Q: The target is human lysosomal thioesterase PPT2: SYKPVIVVHGLFDSSYSFRHLLEYINETHPGTVVTVLDLFDGRESLRPLWEQVQGFREAVVPIMAKAPQGVHLICYSQGGLVCRALLSVMDDHNVDSFISLSSPQMGQYGDTDYLKWLFPTSMRSNLYRICYSPWGQEFSICNYWHDPHHDDLYLNASSFLALINGERDHPNATVWRKNFLRVGHLVLIGGPDDGVITPWQSSFFGFYDANETVLEMEEQLVYLRDSFGLKTLLARGAIVRCPMAGISHTAWHSNRTLYETCIEPWLS

The starting antibody Fv, numbered sequentially along each chain, is: VH: QVQLVQSGAEVKKPGSSVKVSCKASGGTFSSYAISWVRQAPGQGLEYLGYIIPIFGTANYNEKFKGRVTITADKSTSTAYMELSSLRSEDTAVYYCARVDYDEFGSYAFDVWGQGTMVTVSS VL: DVVMTQSPLSLPVTLGQPASISCRSSQSLVYSDGNTYLNWFQQRPGQSPRRLIYKVSDRDSGVPDRFSGSGSGTDFTLKISRVEAEDVGVYYCMQGTHWPYTFGQGTKLEIK

Modelled complex:
């Protein structure tokens, strides 16, 4: 039988968005128990990410306890950050495959489709003004906002991303790294036509330097210092990179070719 | 140059609702926080919640959760606070205030509305 | 919720004399970024509140230098070096570190 699969949704999202992914799993891995967590739906996805991590932790504990052979995580968009933090804070998780589906793992510096709809003029150069304040850090988007032109504010004010990346000192950093390294595989999925994740290479732990030139994972300080285990995982052969062009942000969980190529092989 | 202009005073019966508006002018409405604070007669200040209009959602003081709704309309640069199931102890002046960041790290209310008196009496 | 406690609650002062207002929080106001989000507001009779001091000691634009703030952790003080007639009103401390953000009870400053 196949390991159970836990699915974690993204910003402004809900469990319904994954109906096609559930169909694909049922077709290729019949009998697999799939749980799409129905927490922090819609606007509740703007709650602070640490609050979301706590809630999702409470939901996954009984599922993991019933599956001593292990589980898989499929985590979409903002949900990939929730899942990475979850793997860091749980010293007893039994996750084999962590599948990160177009997630802003190194942060976000771009207007989302939602923000463009509300404010057609670009706002990315101004969000640092509120995001790096206590008022802004009460919203999930600001927890992973990463303005490359105000990196000092990011490093000092980020209440989530700078901590789980090991970019700011934290007493739990060593334990978080140890816990994250218990994962069997880290599967990174994303692509240039996503349209929301900015830069799209954030899904592969790449990000902008101060000139908005993308530095890939292996050029990032967090990789070079092995702050939370990326260098160790890569050396172990545990990181899988699966880029795919032609997929928009809302289509990652409803594209059969993507599923068959990037997800299906890792659902043992 | 930035002003916050609130709607006029209201007299309400217990159990009803009130909706106070706060129109921003002379500045940018988009990525700043608009806060709602009240002051009962002869009393101090109490924070109800705030909205960052670009995110389209508010953060509420738990004391008022379920009774307060804070919204923003970007097309009119106007924020709203609605308080339902009114009680006599909700009689207060209701203020909106903008939270803005400047290059020197200013993080609290830099511009206040003139206040809106809401009186709840039977 | 973080409780903010001011003393005194009533402060009669002779013109030209100094005034001092204490504010104590029930928890440290140092935020994860190293800043302390403690603010002081002045509310003159019949007016909306006005910010005087932010981040413990930084004066807002247009605030006279006779106003100064100090303190750390949980204990904070607003001082007026020489009270003028225009300083009459109620003074509030406010913390912006721990949601929900909270105010002290206020200190009413009056001229004797």
């Amino acid at each position: 039988s196949y390991k159970p699969v836990i699915v974690v949704h993204g910003l402004f999202d809900s469990s319904y968005s994954f109906r096609h992914l559930l169909e694909y799993i049922n077709e290729t891995h019949p009998g697999t128990v799939v749980t799409v967590l129905d927490l922090f739906d819609g606007r509740e996805s703007l709650r602070p990410l640490w609050e979301q991590v706590q809630g999702f932790r409470e939901a996954v504990v009984p599922i993991m306890a019933k599956a001593p052979q292990g589980v898989h995580l499929i985590c979409y968009s903002q949900g990939g950050l929730v899942c990475r933090a979850l793997l860091s804070v749980m010293d007893d998780h039994n996750v084999d495959s962590f599948i990160s589906l177009s997630s802003p793992q190194m942060g976000q510096y771009g207007d989302t489709d939602y923000l463009k709809w509300l404010f057609p003029t670009s706002m990315r150069s101004n969000l640092y003004r509120i995001c790096y304040s206590p008022w802004g850090q009460e919203f999930s988007i600001c927890n992973y906002w990463h303005d490359p032109h105000h990196d000092d504010l990011y490093l000092n004010a980020s209440s989530f991303l700078a901590l789980i990346n090991g970019e700011r000192d934290h007493p739990n950093a060593t334990v978080w790294r140890k816990n994250f390294l218990r994962v069997g595989h880290l599967v990174l999925i994303g692509g240039p036509d996503d349209g929301v994740i900015t830069p799209w290479q954030s899904s592969f732990f790449g990000f902008y330097d101060a000139n908005e030139t993308v530095l890939e994972m292996e050029e990032q300080l967090v990789y070079l210092r092995d702050s939370f285990g990326l260098k160790t995982l890569l050396a172990r052969g545990a990181i899988v990179r699966c880029p795919m062009a032609g997929i928009s942000h809302t289509a990652w969980h409803s594209n059969r070719t993507l599923y068959e190529t990037c997800i299906e092989p890792w659902l043992s | 140059q930035v002003q916050l202009v609130q709607s006029g005073a209201e007299v309400k019966k217990p159990g009803s609702s009130v909706k106070v508006s706060c129109k921003a002018s002379g500045g940018t409405f988009s990525s700043y926080a608009i806060s709602w604070v009240r002051q009962a007669p002869g009393q101090g200040l109490e924070y109800l919640g705030y909205i960052i209009p670009i995110f389209g959602t508010a953060n509420y003081n738990e004391k008022f959760k379920g009774r307060v709704t804070i919204t923003a309309d970007k097309s009119t640069s106007t924020a709203y606070m609605e308080l339902s199931s009114l009680r006599s102890e909700d009689t207060a002046v209701y203020y909106c205030a903008r939270v803005d960041y400047d290059e020197f790290g200013s993080y609290a209310f830099d511009v206040w509305g003139q206040g809106t008196m809401v009186t709840v009496s039977s | 919720d973080v409780v903010m406690t001011q003393s005194p609650l009533s402060l009669p002062v002779t013109l030209g004399q100094p005034a001092s207002i204490s504010c104590r929080s029930s928890q440290s106001l140092v935020y994860s970024d190293g800043n302390t989000y403690l603010n002081w507001f002045q509310q003159r009779p019949g007016q909306s509140p006005r910010r005087l001091i932010y981040k413990v000691s930084d004066r807002d634009s247009g605030v006279p230098d006779r106003f100064s703030g100090s303190g750390s952790g949980t204990d904070f003080t607003l001082k007026i070096s020489r009270v003028e007639a225009e300083d009459v009103g109620v003074y509030y401390c406010m913390q912006g570190t721990h949601w929900p953000y909270t105010f002290g009870q206020g200190t009413k400053l009056e001229i004797k």

A: All structures and effects on binding here are computed predictions, untested by experiment.

Q: What happens with VH G56I and VL G96L?

A: The design ranks worse, so the start remains the reference. VH I56 touches PPT2 L118 but loses the glycine's backbone hydrogen bond to PPT2 R43. VL L96 reaches PPT2 W135, while VH Y47 loses its hydrogen bond to that tryptophan. The added nonpolar contacts may not repay the lost bonds.

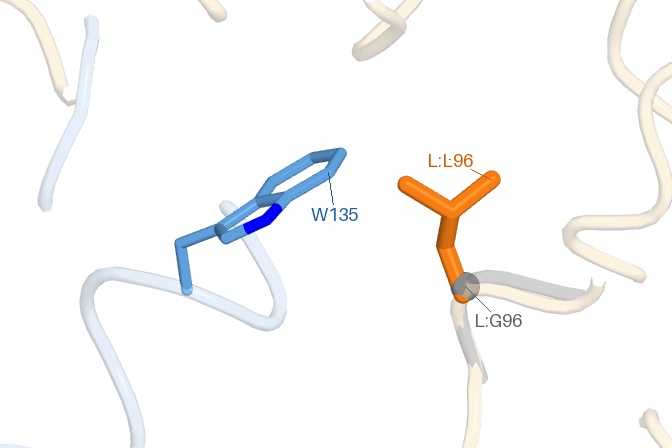
VL G96L beside PPT2 W135, with the old residue gray, the new one orange and the target blue. In every panel, a dashed line is a polar contact in that particular model; the description keeps to bonds found in a majority of the models.

Q: How about VH S106Y, A108G and F109M in CDR-H3?

A: Together they are predicted to be harmless, and the reference stays. Unlike serine, VH Y106 lies against PPT2 I130, S133 and W135; the other two positions contribute little direct contact. However, VH D100 loses its salt bridge to PPT2 R129, which may offset the new packing.

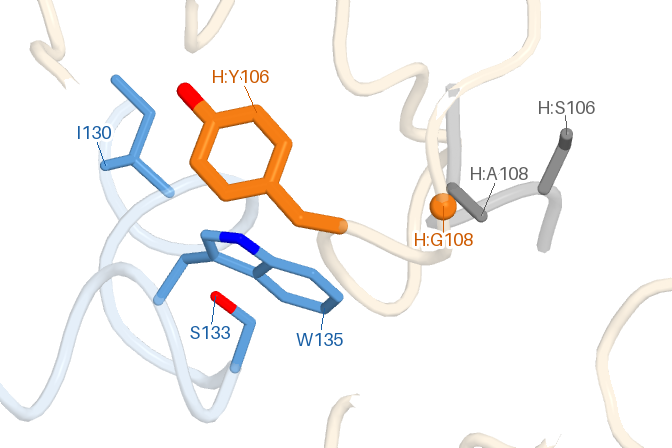
VH S106Y and A108G near PPT2 I130, S133 and W135, with the old binder overlaid on the new pose.

Q: And VH S31H, I54Q and T57W?

A: Predicted affinity is lower. VH H31 meets PPT2 R129 and I130, and VH W57 extends to PPT2 I141 and C142. But VH I54 sits among the nonpolar PPT2 residues L115, F119, M123 and L127, and glutamine keeps only F119 while hydrogen bonding to the backbone of PPT2 L118. A polar amide may suit this patch poorly, though its effect is not isolated.

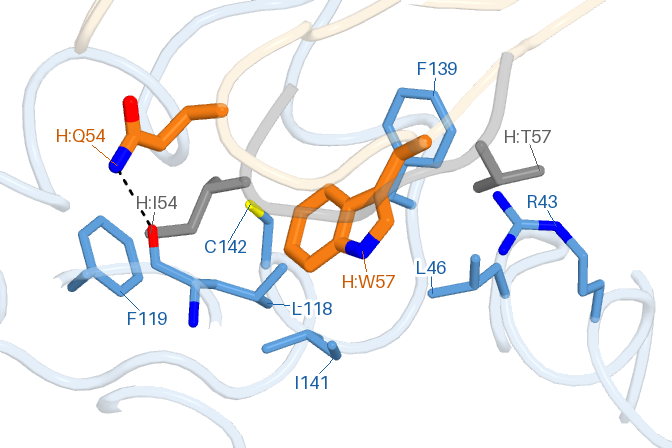
VH T57W and I54Q among PPT2 L46, L118, F119, F139, I141 and C142.

Q: What does VH E103Y do alongside A108G and F109M?

A: This design ranks far worse. The original residues hardly engage PPT2, and the variant cannot be placed reliably on the target, so contacts offer no explanation.

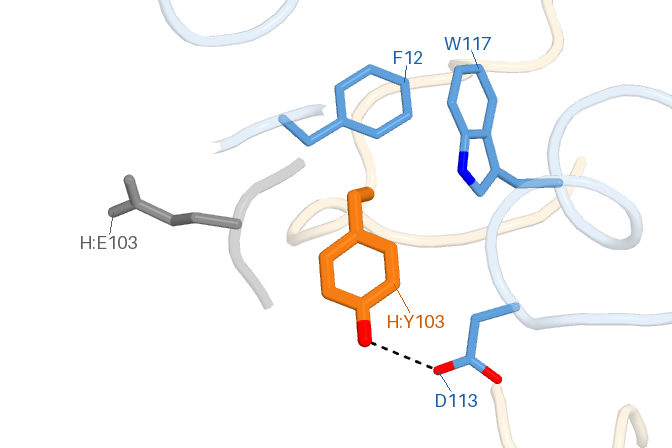
VH E103Y with PPT2 F12, D113 and W117, the old binder superimposed on the new pose.

Q: Suppose VH G105S accompanies A108G and F109M instead?

A: That combination is predicted to be advantageous and becomes the reference. None of the three does more than graze PPT2, yet VH I54 and F55 gain contact with PPT2 I130, and VH Y101 with PPT2 W135, while some other contacts disappear. An indirect effect on loop shape is plausible, but no single substitution can take the credit.

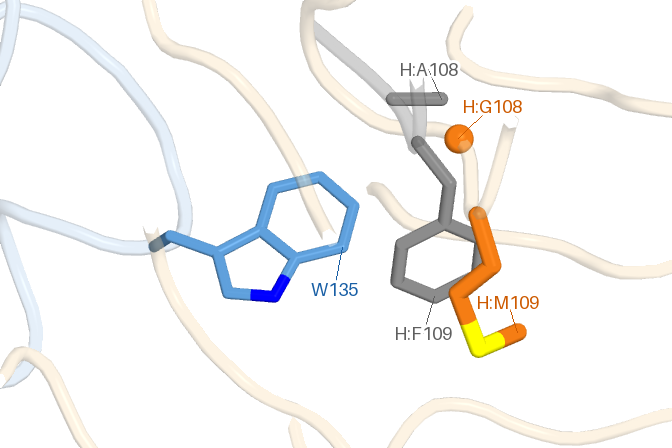
VH A108G and F109M shown with PPT2 W135.

Q: What comes of VH Y101F with VL S32R and Y101R?

A: Predicted affinity is higher, and all three carry forward. VL R101 still lies against PPT2 W135 and adds a salt bridge to PPT2 E138, which also gains a hydrogen bond from VH Y50. VH F101 keeps the tyrosine's contacts and adds PPT2 S133. VL R32 trades a hydrogen bond to the backbone of PPT2 N156 for contact with PPT2 A157 and S159, despite the nearby positive charge of PPT2 R168. Both charge pairing and packing may contribute.

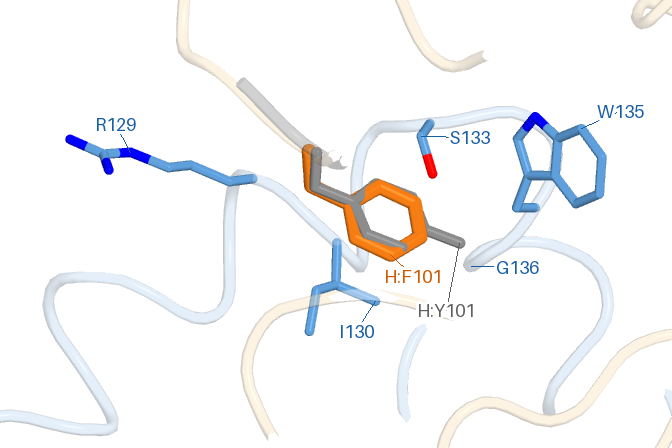
VH Y101F with PPT2 R129, I130, S133 and W135.

Q: What about the reversions VH S105G, VL R32S and VL R101Y?

A: The design is slightly inferior by the score, so the reference holds. The restored VL residues form hydrogen bonds to the target's backbone, but PPT2 E138 loses its salt bridge and its bond to VH Y50. VH position 105 stays off the interface. Engaging that acidic residue may therefore be modestly useful.

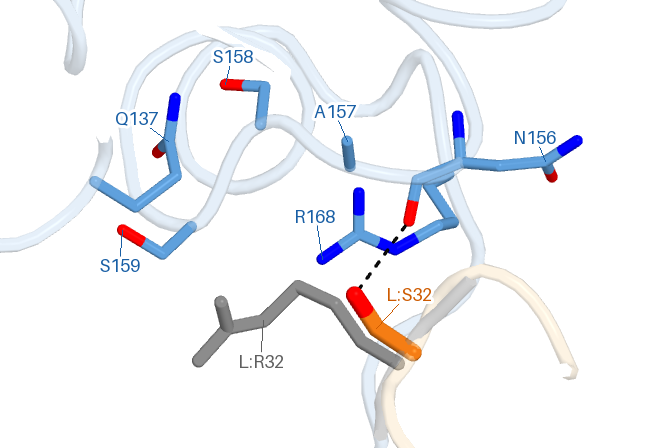
VL R32S near PPT2 N156, A157, S159 and R168.

Q: How do VH D102G, VH F104Y and VL Y31W fare?

A: They rank about level with the reference and are not kept. VL Y31 touches only PPT2 P134, whereas the larger tryptophan also covers PPT2 Y132, S133, Q137 and A157. The two VH positions have little or no contact, leaving it unclear why the wider coverage brings no gain.

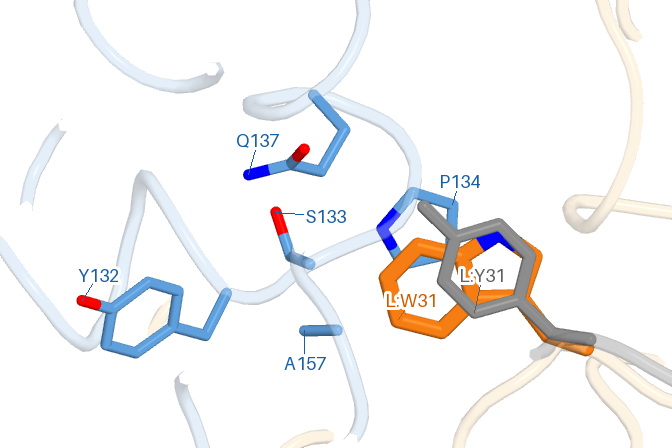
VL Y31W against PPT2 Y132, S133, P134, Q137 and A157.

Q: And VH T57F with VL D33S?

A: The pair is predicted to be harmful. VH F57 adds PPT2 R43 to the threonine's partners, and VL S33 forms a backbone hydrogen bond with PPT2 N156. Meanwhile, VH F55 loses PPT2 L127 and I141. Both designs with an aromatic residue at VH 57 cost VH F55 some packing, suggesting that bulk there disturbs the loop.

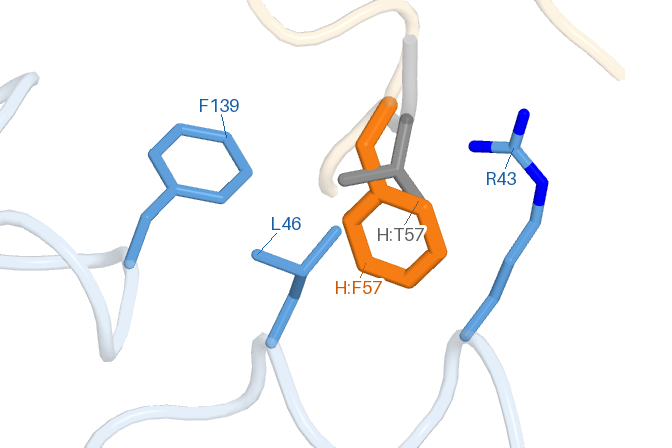
VH T57F beside PPT2 R43, L46 and F139.

Q: What does VH T57A do alone?

A: It is predicted to be tolerated, without displacing the reference. Alanine still touches PPT2 L46 and F139, so the threonine hydroxyl appears dispensable.

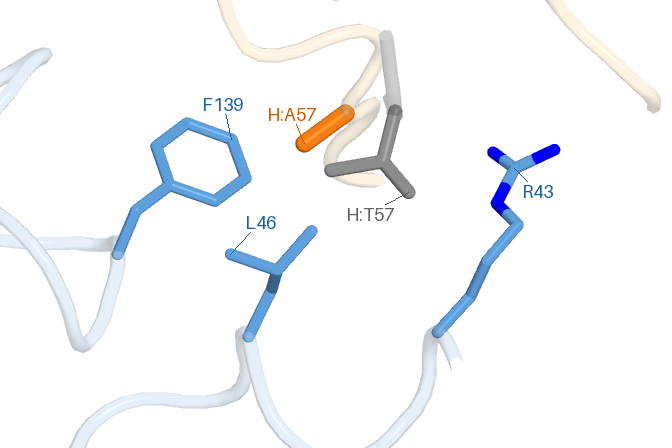
VH T57A with PPT2 R43, L46 and F139.

Q: What if VH S105G joins VL Y31W and K55E?

A: Predicted affinity is essentially unchanged, and the reference stays. VL W31 again spreads around PPT2 P134, while the other two positions make no lasting contact. Elsewhere, VH N59 and Y107 lose hydrogen bonds to the target, possibly cancelling a benefit.

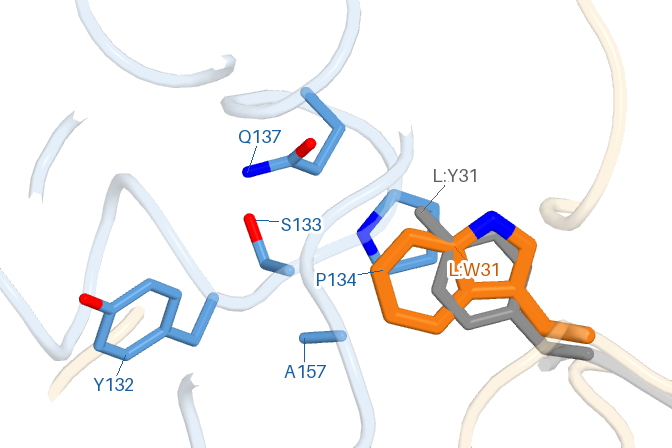
VL Y31W beside PPT2 Y132, S133, P134, Q137 and A157.

Q: And VL Y31W by itself?

A: It ranks slightly better and becomes the reference. The indole ring spans PPT2 Y132, S133, P134, Q137 and A157, so broader packing probably supplies a small gain, which the accompanying substitutions in the earlier designs may mask.

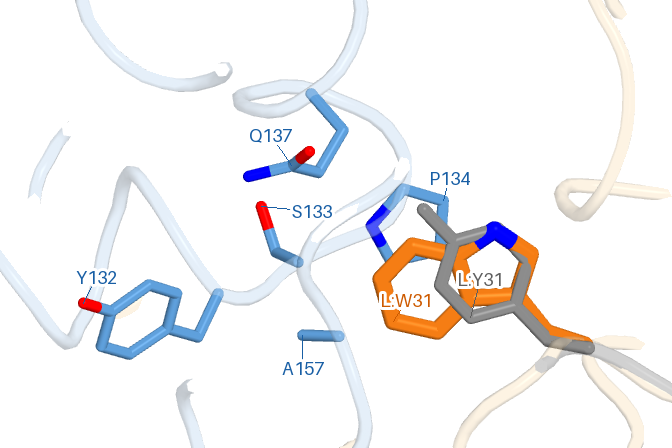
VL Y31W among PPT2 Y132, S133, P134, Q137 and A157.

Q: How does VL R101K compare?

A: It ranks about the same, and arginine stays. Lysine keeps the positive charge and the contact with PPT2 W135, but not the salt bridge to PPT2 E138. That particular bridge therefore seems unnecessary, although a nearby positive charge may still help.

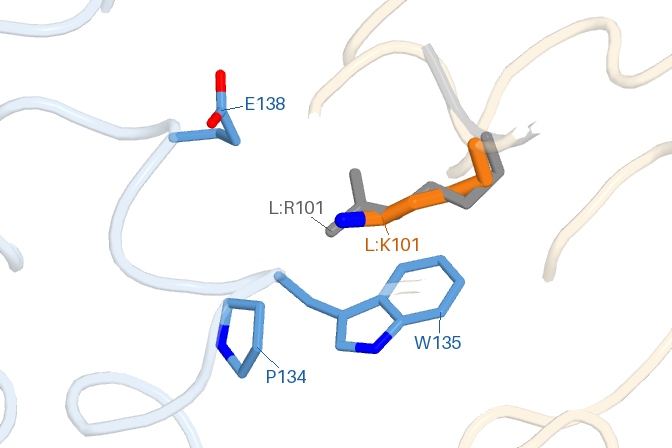
VL R101K near PPT2 P134, W135 and E138.

Q: What follows from VH T57A with G108P?

A: The pair is predicted to be harmless but is not adopted. Alanine preserves the contacts with PPT2 L46 and F139, and proline reaches PPT2 W135, which glycine does not. Losses elsewhere, including VH K74 against PPT2 L118, may balance that addition.

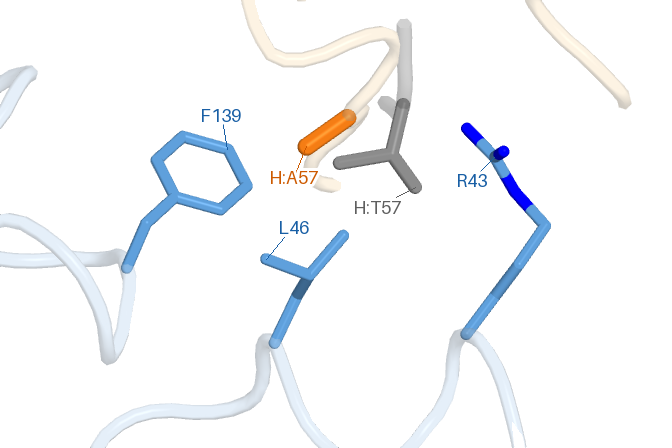
VH T57A near PPT2 R43, L46 and F139.

Q: And VH G27Y, T57A and F104Y?

A: Predicted affinity is similar, leaving the reference in place. Neither tyrosine settles against the target, and alanine keeps the threonine's partners. VH I54 and F55 pick up PPT2 W117, while VH I54 leaves PPT2 F119, apparently an even exchange.

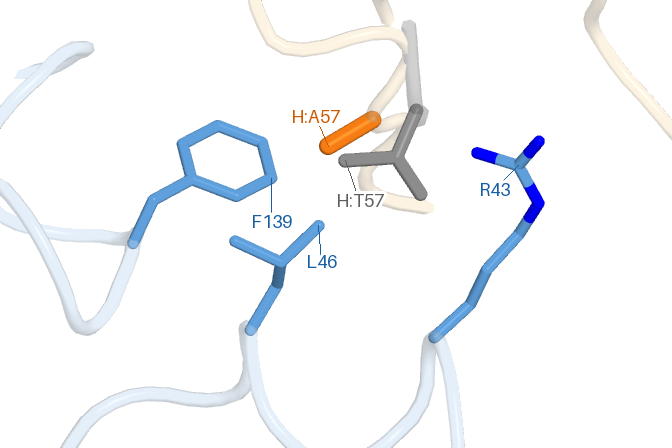
VH T57A alongside PPT2 R43, L46 and F139.

Q: What about VH G108P alone?

A: It is slightly superior by the score and is kept. Proline adds contact with PPT2 W135, although neighbouring VH Y107 loses its backbone hydrogen bond to that residue and its packing against PPT2 S133 and P134. The new nonpolar contact, and perhaps a stiffer loop, may narrowly outweigh those losses.

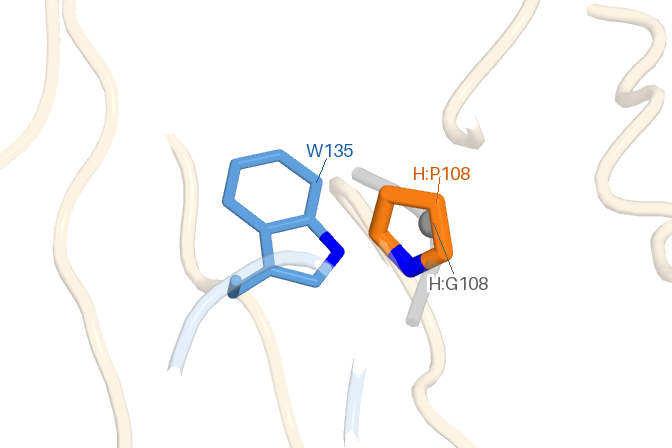
VH G108P beside PPT2 W135.

Q: Which design is best overall?

A: This one, which ranks far better than the start and has a confidently modelled interface. It carries VH Y101F, G105S, A108P and F109M, with VL Y31W, S32R and Y101R: VH: QVQLVQSGAEVKKPGSSVKVSCKASGGTFSSYAISWVRQAPGQGLEYLGYIIPIFGTANYNEKFKGRVTITADKSTSTAYMELSSLRSEDTAVYYCARVDFDEFSSYPMDVWGQGTMVTVSS VL: DVVMTQSPLSLPVTLGQPASISCRSSQSLVWRDGNTYLNWFQQRPGQSPRRLIYKVSDRDSGVPDRFSGSGSGTDFTLKISRVEAEDVGVYYCMQGTHWPRTFGQGTKLEIK

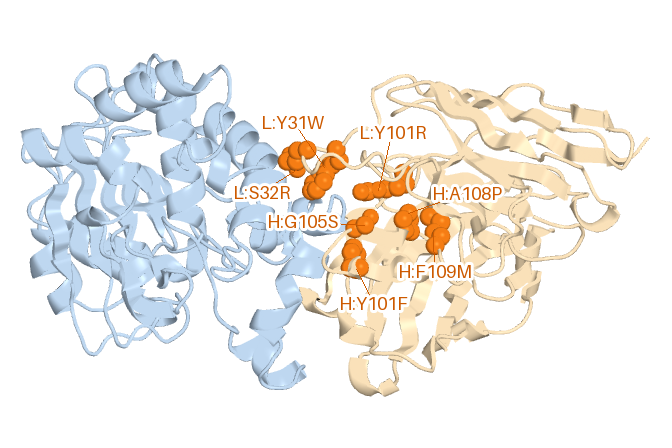
The final complex, with PPT2 pale blue, the Fv pale orange and side chains that differ from the start as orange spheres.

Q: What does PPT2 want from a binder?

A: The predictions favor surrounding PPT2 W135 with aromatic and nonpolar side chains, here VH Y47, Y50, V99, F101 and P108. Hydrophobic VH I52, I54 and F55 cover the patch that includes PPT2 F119, I130 and F139. A broad ring at VL 31 suits the surface around PPT2 P134, and arginine or lysine serves at VL 101, near PPT2 E138. Only VL W31 and VH P108 show isolated gains, both slight.

The predictions also favor keeping VH 57 small. Bulk at VH 56 or VL 96, glutamine at VH 54 and tyrosine at VH 103 look best avoided, though each appears only in combination with other substitutions.